Redesigning a minibinder against a GLPGLI family protein

The target is a GLPGLI family protein from Flavobacterium.

Target sequence: MKFTLTCIAFLFSILCFSQSTENIPDNKEIVTFLEHLDVSGKKIEKIDQKIIRWTEYDIYGEQNLEIELSSFVSGILRNKSLQNYFKPEDLKFVEKQYLNQKDSVWQKTAFKKFSLTGPAEQKKISEHSKKGLKIGSNYSYSFSIPLFSLDKKYALVIQQFYCGLMCSDQCYYVYERNNNSDNWKVISSWNCSSS

Starting binder: MKVIDFGNLRVRIFEKDGEIRIFITNLAEEPQPPLSPEQLERLLEDIRPVLLEDFGASPEEVERILEKIRRFFRERGIPPPGDTHRFYFPR

Backbone model:
């Protein structure tokens, strides 16, 4: 009797934890998302191997942390345009994904459609730019992990375009999944920077 | 740090880590129309003397900075309410 009740309680705990963990997108879902982005600029061919990290500081966009703390979710709530896409029930899920970011680099074989760049390729892009030559194929993108809504209709991502030291743009983007396909289209941007 | 107010936009100009940084925040609570070309040029002209006089930027450096900001605003408009455009210019 006690053993049976203990097993039932343990199984119930496993199911609750399992359900919560299984909802977090895995690496395959993240890669599928990135391989199906419909970016508005030049097509994605090269992705920098370094994953852009989400931080609370970057969410507020200030060099000084004014937050006290604010959690990552609190930063999202301050952005009224995001509230059109991420409802209160999404916020804990977004926070869980944010807290689960662990890798600093993409796996070497992660992408079928893209090549990964490292410091040597980034240096070549920078030197090409210094010569004043047309961009051509001498550019790369960088990405954070995406942070999905519960229904996976929306995703937040940090996306950078790089074509040299004075040729870099970055925004936080909202992507929307189109027509139940895996294709994703930009519908909003914020916290944009340029150098 | 120098601060310029331009309508609902607050421009913060400062130097850090060998860079001139220009952060432009929209203080409005509601969406605002984009700047007209004439308004954008007035904003840039408010920024110019600060870069020349308070940050010692060369005239060439100033024109690169202003042109970058001009193109960015043409492409993306003003920041959404409560949001900031951030510019980083290595010295």

Every structure and binding change described here is a computer prediction, not a laboratory measurement.

The first round makes Phe72Leu and Arg76His in the binder's second helix. Phe72 rests against the target's Cys192, Ser193 and Ser194, while Arg76 touches Cys171 and Cys192 and hydrogen-bonds to Tyr173. Is this variant worth synthesizing for tighter binding? Likely so: it is predicted to bind far better and becomes the current lead.

Leu72 keeps the target's Cys192, and His76 nestles against Cys171, Tyr173 and Cys192 while bonding to Ser189. The binder shifts, bringing its Pro80, His85 and Pro90 onto the target. Smaller side chains may permit a closer fit, though neither substitution can take sole credit.

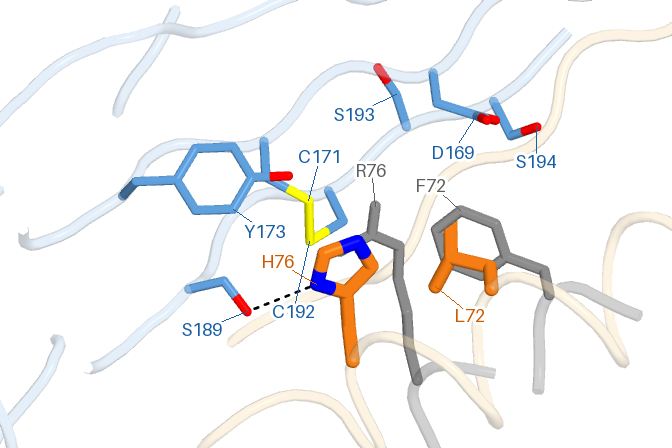
Phe72Leu and Arg76His near the target's Tyr173, Ser189 and Cys192, with old side chains gray, new ones orange and target residues blue. Dashes in these pictures mark polar contacts in a single prediction; the text goes by what most predictions agree on, which may be fewer bonds.

Arg12His and Lys16Tyr change second-strand residues that have no stable target contact. Does this variant hold on more tightly? Seemingly not; its predicted grip loosens, and the current lead stays. Neither replacement finds a steady partner, so the contacts leave the loss unexplained.

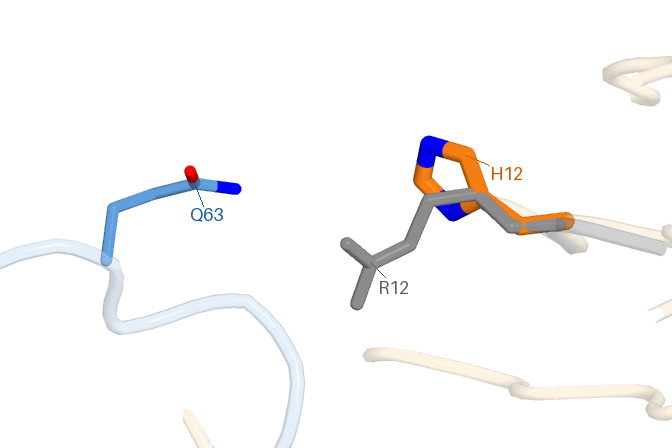
Arg12His with the target's Gln63.

Asp83Glu and Arg86Tyr alter the fourth strand. Asp83 touches the target's Trp190 and bonds to the Asn191 backbone; Arg86 bonds to Asn191 and pairs backbones with Cys192 and Ser194. Is the predicted effect on affinity positive, negative or null? Strongly negative. Both bonds to Asn191 disappear, as Glu83 turns to the target's Ser74 and Asn79, and Tyr86 to Ser71. The longer acid may be poorly placed, or the ring too bulky.

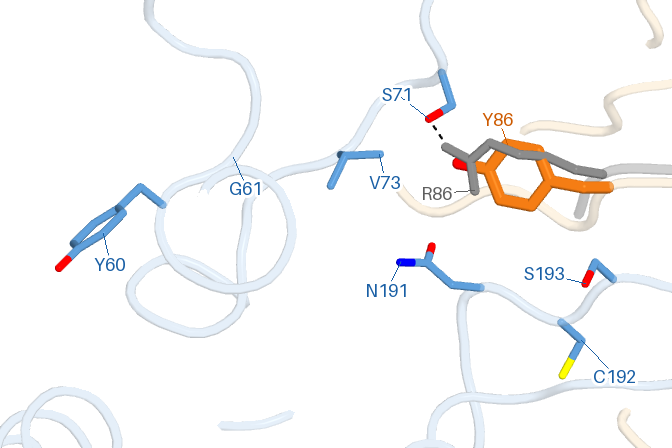
Arg86Tyr beside the target's Ser71, Asn191 and Ser193.

Next come Arg64His, at a helix position without a steady partner, and Tyr88Phe, where the backbone pairs with the target's Ser194. Is this variant worth making? Probably not; predicted binding looks unchanged, and it is set aside. His64 only grazes the target's Met166, and Phe88 keeps the backbone pairing, which needs no hydroxyl.

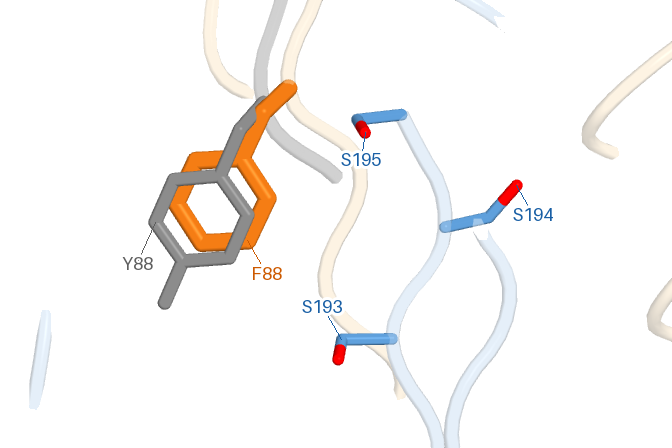
Tyr88Phe alongside the target's Ser193, Ser194 and Ser195.

His85Arg and Arg86Ala replace strand neighbours, one lying against the target's Cys192 and the other bonding to Asn191. Does the binder now hold more tightly? Seemingly not; its modelled grip loosens greatly. Arg85 still touches Cys192, and Ala86 keeps the backbone pairing but loses the Asn191 bond. Either that loss or a long, charged side chain at 85 could be responsible.

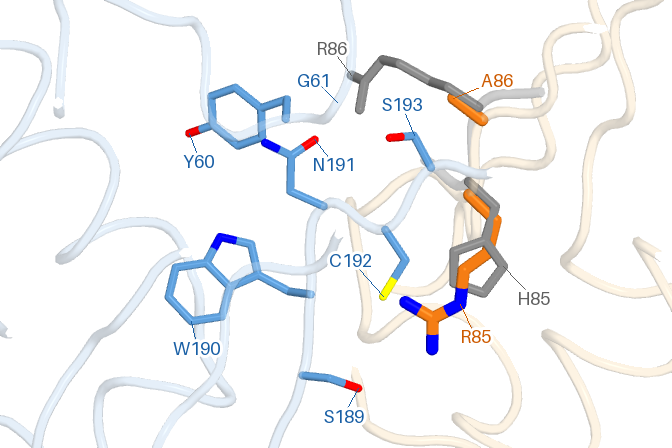
His85Arg and Arg86Ala near the target's Asn191 and Cys192.

Ile65Arg and Lys68Pro fall in the second helix. Ile65 has no stable contact, while Lys68 forms a salt bridge with the target's Asp169 and bonds to the Met166 and Ser195 backbones. Is the predicted effect positive, negative or null? Positive, and this becomes the current lead.

Both new residues settle against the target's Met166. The binder repositions, and its Arg71 now bonds to the Met166 backbone and Ser194. Proline often disturbs a helix, but its nonpolar ring may suit methionine, and the shift may help by recruiting Arg71.

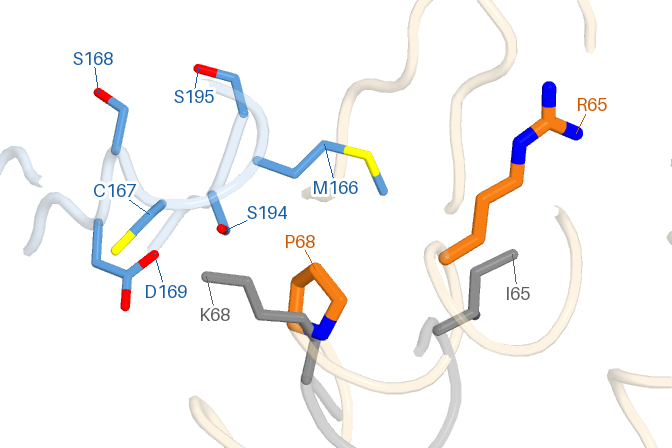
Ile65Arg and Lys68Pro around the target's Met166, Asp169 and Ser195.

Arg64His and Pro68Glu change one residue that skims the target's Met166 and another that rests on it. Is this pair worth synthesizing? No, it is predicted to bind much worse. His64 meets Met166, but Glu68 leaves it for the target's Ser194, and the binder's Arg71 loses its Met166 backbone bond. An acid at 68 may unsettle that arrangement.

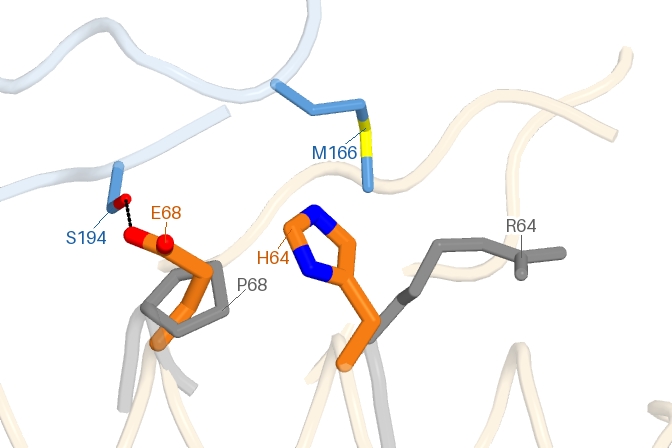
Arg64His and Pro68Glu with the target's Met166 and Ser194.

His85Phe and Arg86Ala revisit the contacts with the target's Cys192 and Asn191. Does this variant grip more tightly? Seemingly not; its predicted hold stays similar, and the current lead remains. In a shifted pose, Phe85 touches Cys192 and Ala86 retains only the backbone pairing. This suggests Arg85 caused the earlier loss, although the surrounding design has since changed.

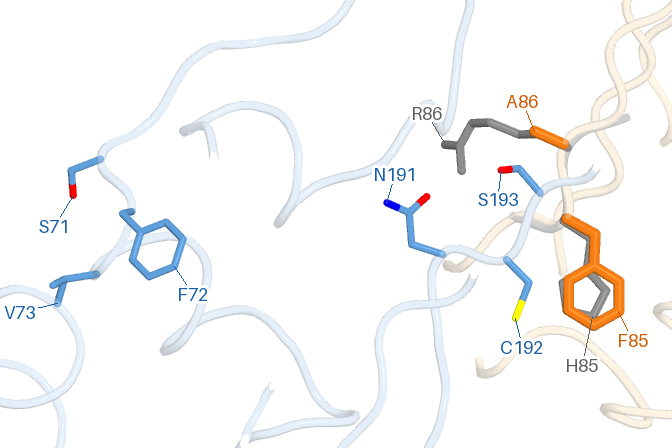
His85Phe and Arg86Ala near the target's Asn191, Cys192 and Ser193.

Arg64Glu reverses a charge at the edge of the target's Met166, while Leu72Ile reshapes a side chain lying on Cys192 and Ser193. Is the expected effect positive, negative or null? Null, so neither is kept. Glu64 still only brushes Met166. Ile72 moves to the target's Asp169, which the binder's Arg71 also leans against, perhaps offsetting the lost packing.

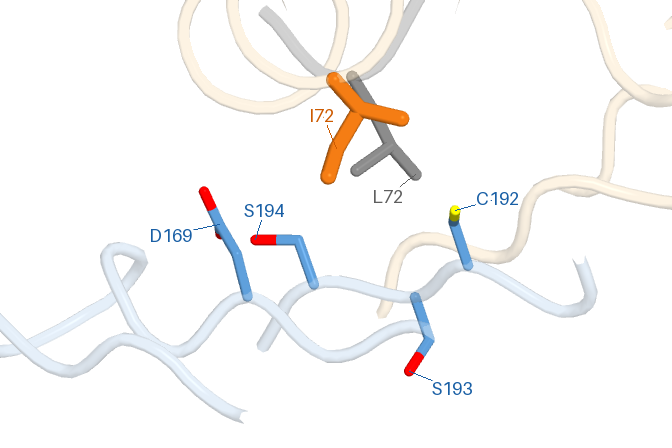
Leu72Ile among the target's Asp169, Cys192 and Ser193.

Asp83His changes the partner of the target's Trp190 and Asn191, and Phe87Tyr changes a ring resting on Ser194. Is the variant worth making? No, predicted binding is far weaker. The pose moves, neither new residue holds a contact, and the binder's Arg71 loses its Ser194 bond. Together with the Asp83Glu round, this suggests aspartate fits especially well, though neither round isolates it.

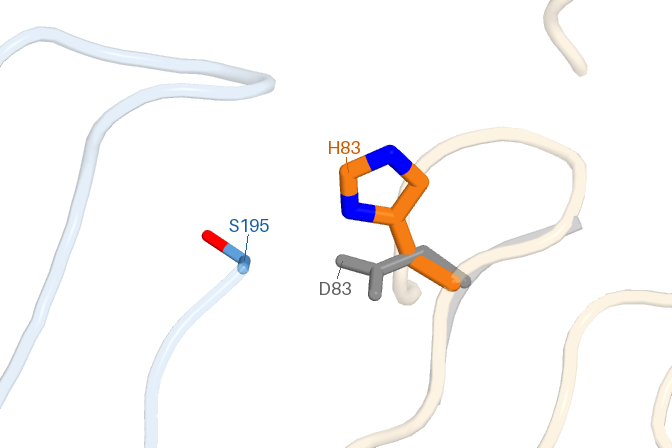
Asp83His with the target's Ser195, the old binder overlaid on the new pose.

Arg12Phe and Arg71Leu make two arginines nonpolar. Arg12 skims target residues Glu68 through Ser71; Arg71 forms a salt bridge with the target's Asp169 and bonds to Met166 and Ser194. Does this tighten the hold? Seemingly not; the predicted grip weakens sharply. Phe12 finds the target's Phe72, but the binder shifts, Leu71 has no steady partner and Pro68 leaves Met166. Leucine cannot supply arginine's polar bonds, a likely cause.

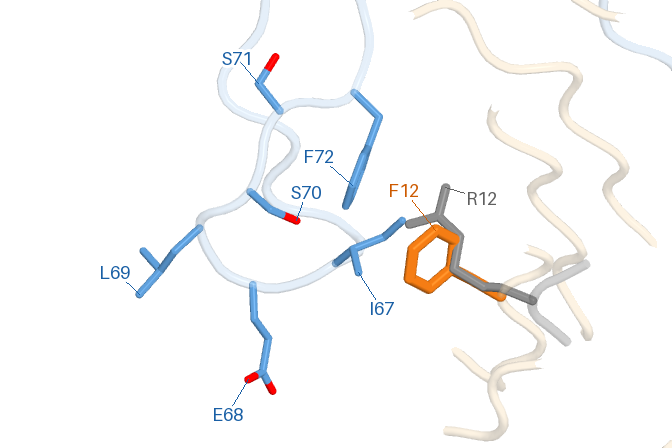
Arg12Phe beside target residues Ile67 through Phe72.

Arg12Phe is now paired with Leu72Tyr, changing the same lightly engaged arginine and the leucine on the target's Cys192 and Ser193. Is the predicted effect positive, negative or null? Heavily negative. No reliable binding arrangement emerges, so contacts cannot explain it, though tyrosine may be too large at 72.

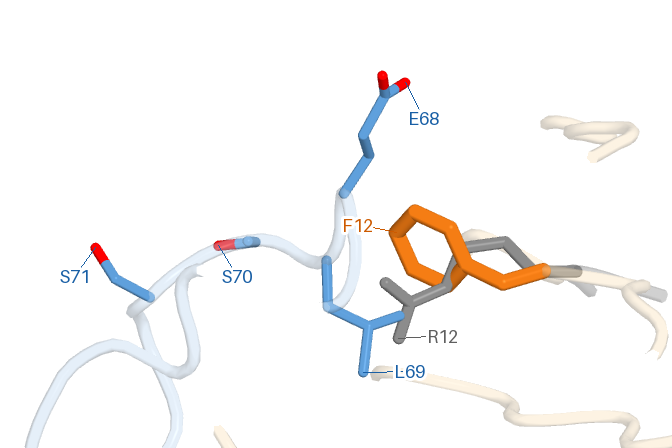
Arg12Phe with target residues Glu68 through Ser71.

His85Met and Phe89Tyr replace fourth-strand residues touching the target's Cys192 and Met166, respectively. Is this variant worth synthesizing? Yes, likely: predicted binding improves, making it the current lead. Met85 only grazes Cys192, Tyr89 stays on Met166, and the binder's Arg64 closes in beside it. Better enclosure of that methionine may help, but the contributions cannot be separated.

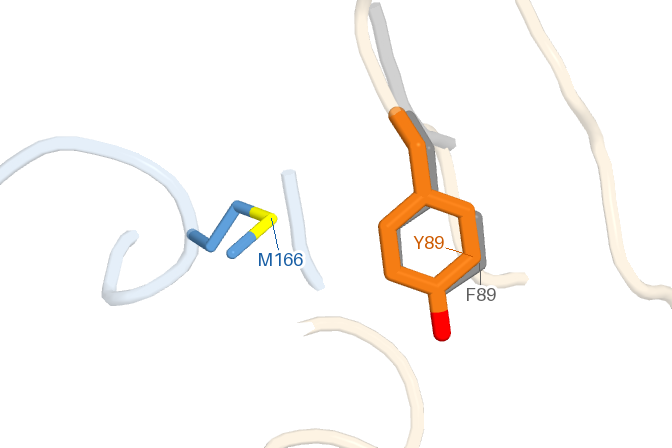
Phe89Tyr beside the target's Met166.

Arg12Gln and Arg86Ala remove two positive charges. Arg12 now bonds to the backbone of the target's Ile67 and Ser70, and Arg86 bonds to Ser71 and Asn191. Does this variant hold more tightly? Seemingly not; its modelled grip is similar, and it is not kept. Gln12 merely brushes the target's Glu68 and Leu69, while Ala86 preserves the backbone pairing. The lost side-chain bonds appear dispensable.

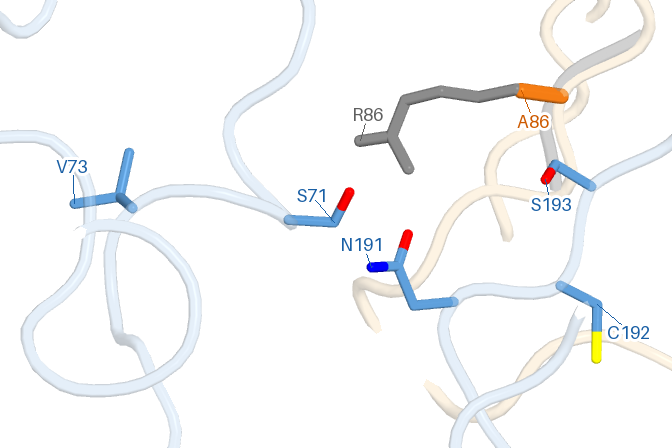
Arg86Ala near the target's Ser71, Asn191 and Cys192.

Arg64Lys and Leu72Thr alter helix residues, the first resting on the target's Met166 and the second on Asp169, Cys192 and Ser193. Is the predicted effect on affinity positive, negative or null? Negative, by a wide margin. Both replacements make only glancing contact, and the binder's Arg71 loses its Met166 backbone bond. Threonine may be too short and polar to fill leucine's place, though Lys64 could contribute.

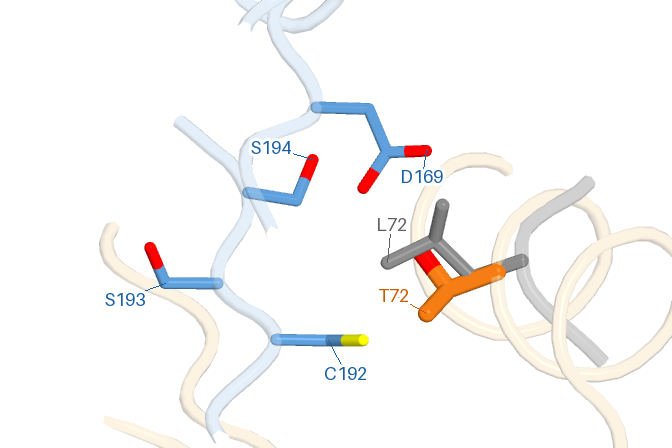
Leu72Thr among the target's Asp169, Cys192 and Ser194.

The best design, predicted to bind far better than the start, carries Ile65Arg, Lys68Pro, Phe72Leu, Arg76His, His85Met and Phe89Tyr: MKVIDFGNLRVRIFEKDGEIRIFITNLAEEPQPPLSPEQLERLLEDIRPVLLEDFGASPEEVERRLEPIRRLFREHGIPPPGDTMRFYYPR

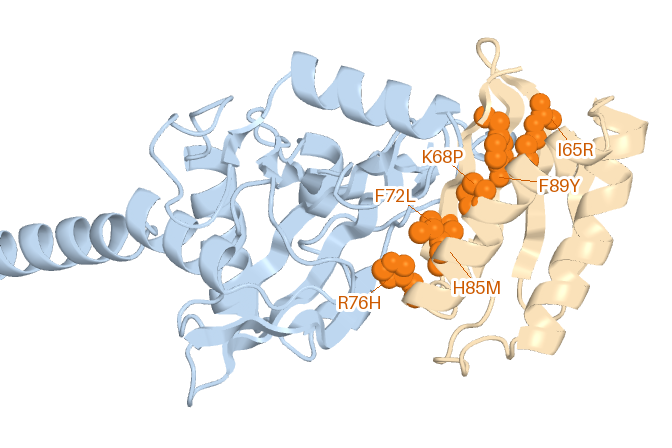
The final complex, with the target pale blue, the binder pale orange and altered side chains as orange spheres.

The predictions favor a binder strand that pairs with the target's Cys192 and Ser194 through positions 86 and 88, where the backbone seems to matter most, and a short acid at 83 beside the target's Trp190 and Asn191. On the binder's helix, they favor Arg71 bonding to the target's Met166, Asp169 and Ser194, a medium nonpolar side chain at 72, and histidine at 76 against Cys171 and Tyr173. Proline at 68 and an aromatic ring at 89, on the target's Met166, belong to the preferred design too.

Because every substitution comes with a partner, the warnings are inferences. The predictions argue against replacing the binder's Arg71 or Asp83, and against glutamate at 68, tyrosine or threonine at 72, arginine at 85 and tyrosine at 86.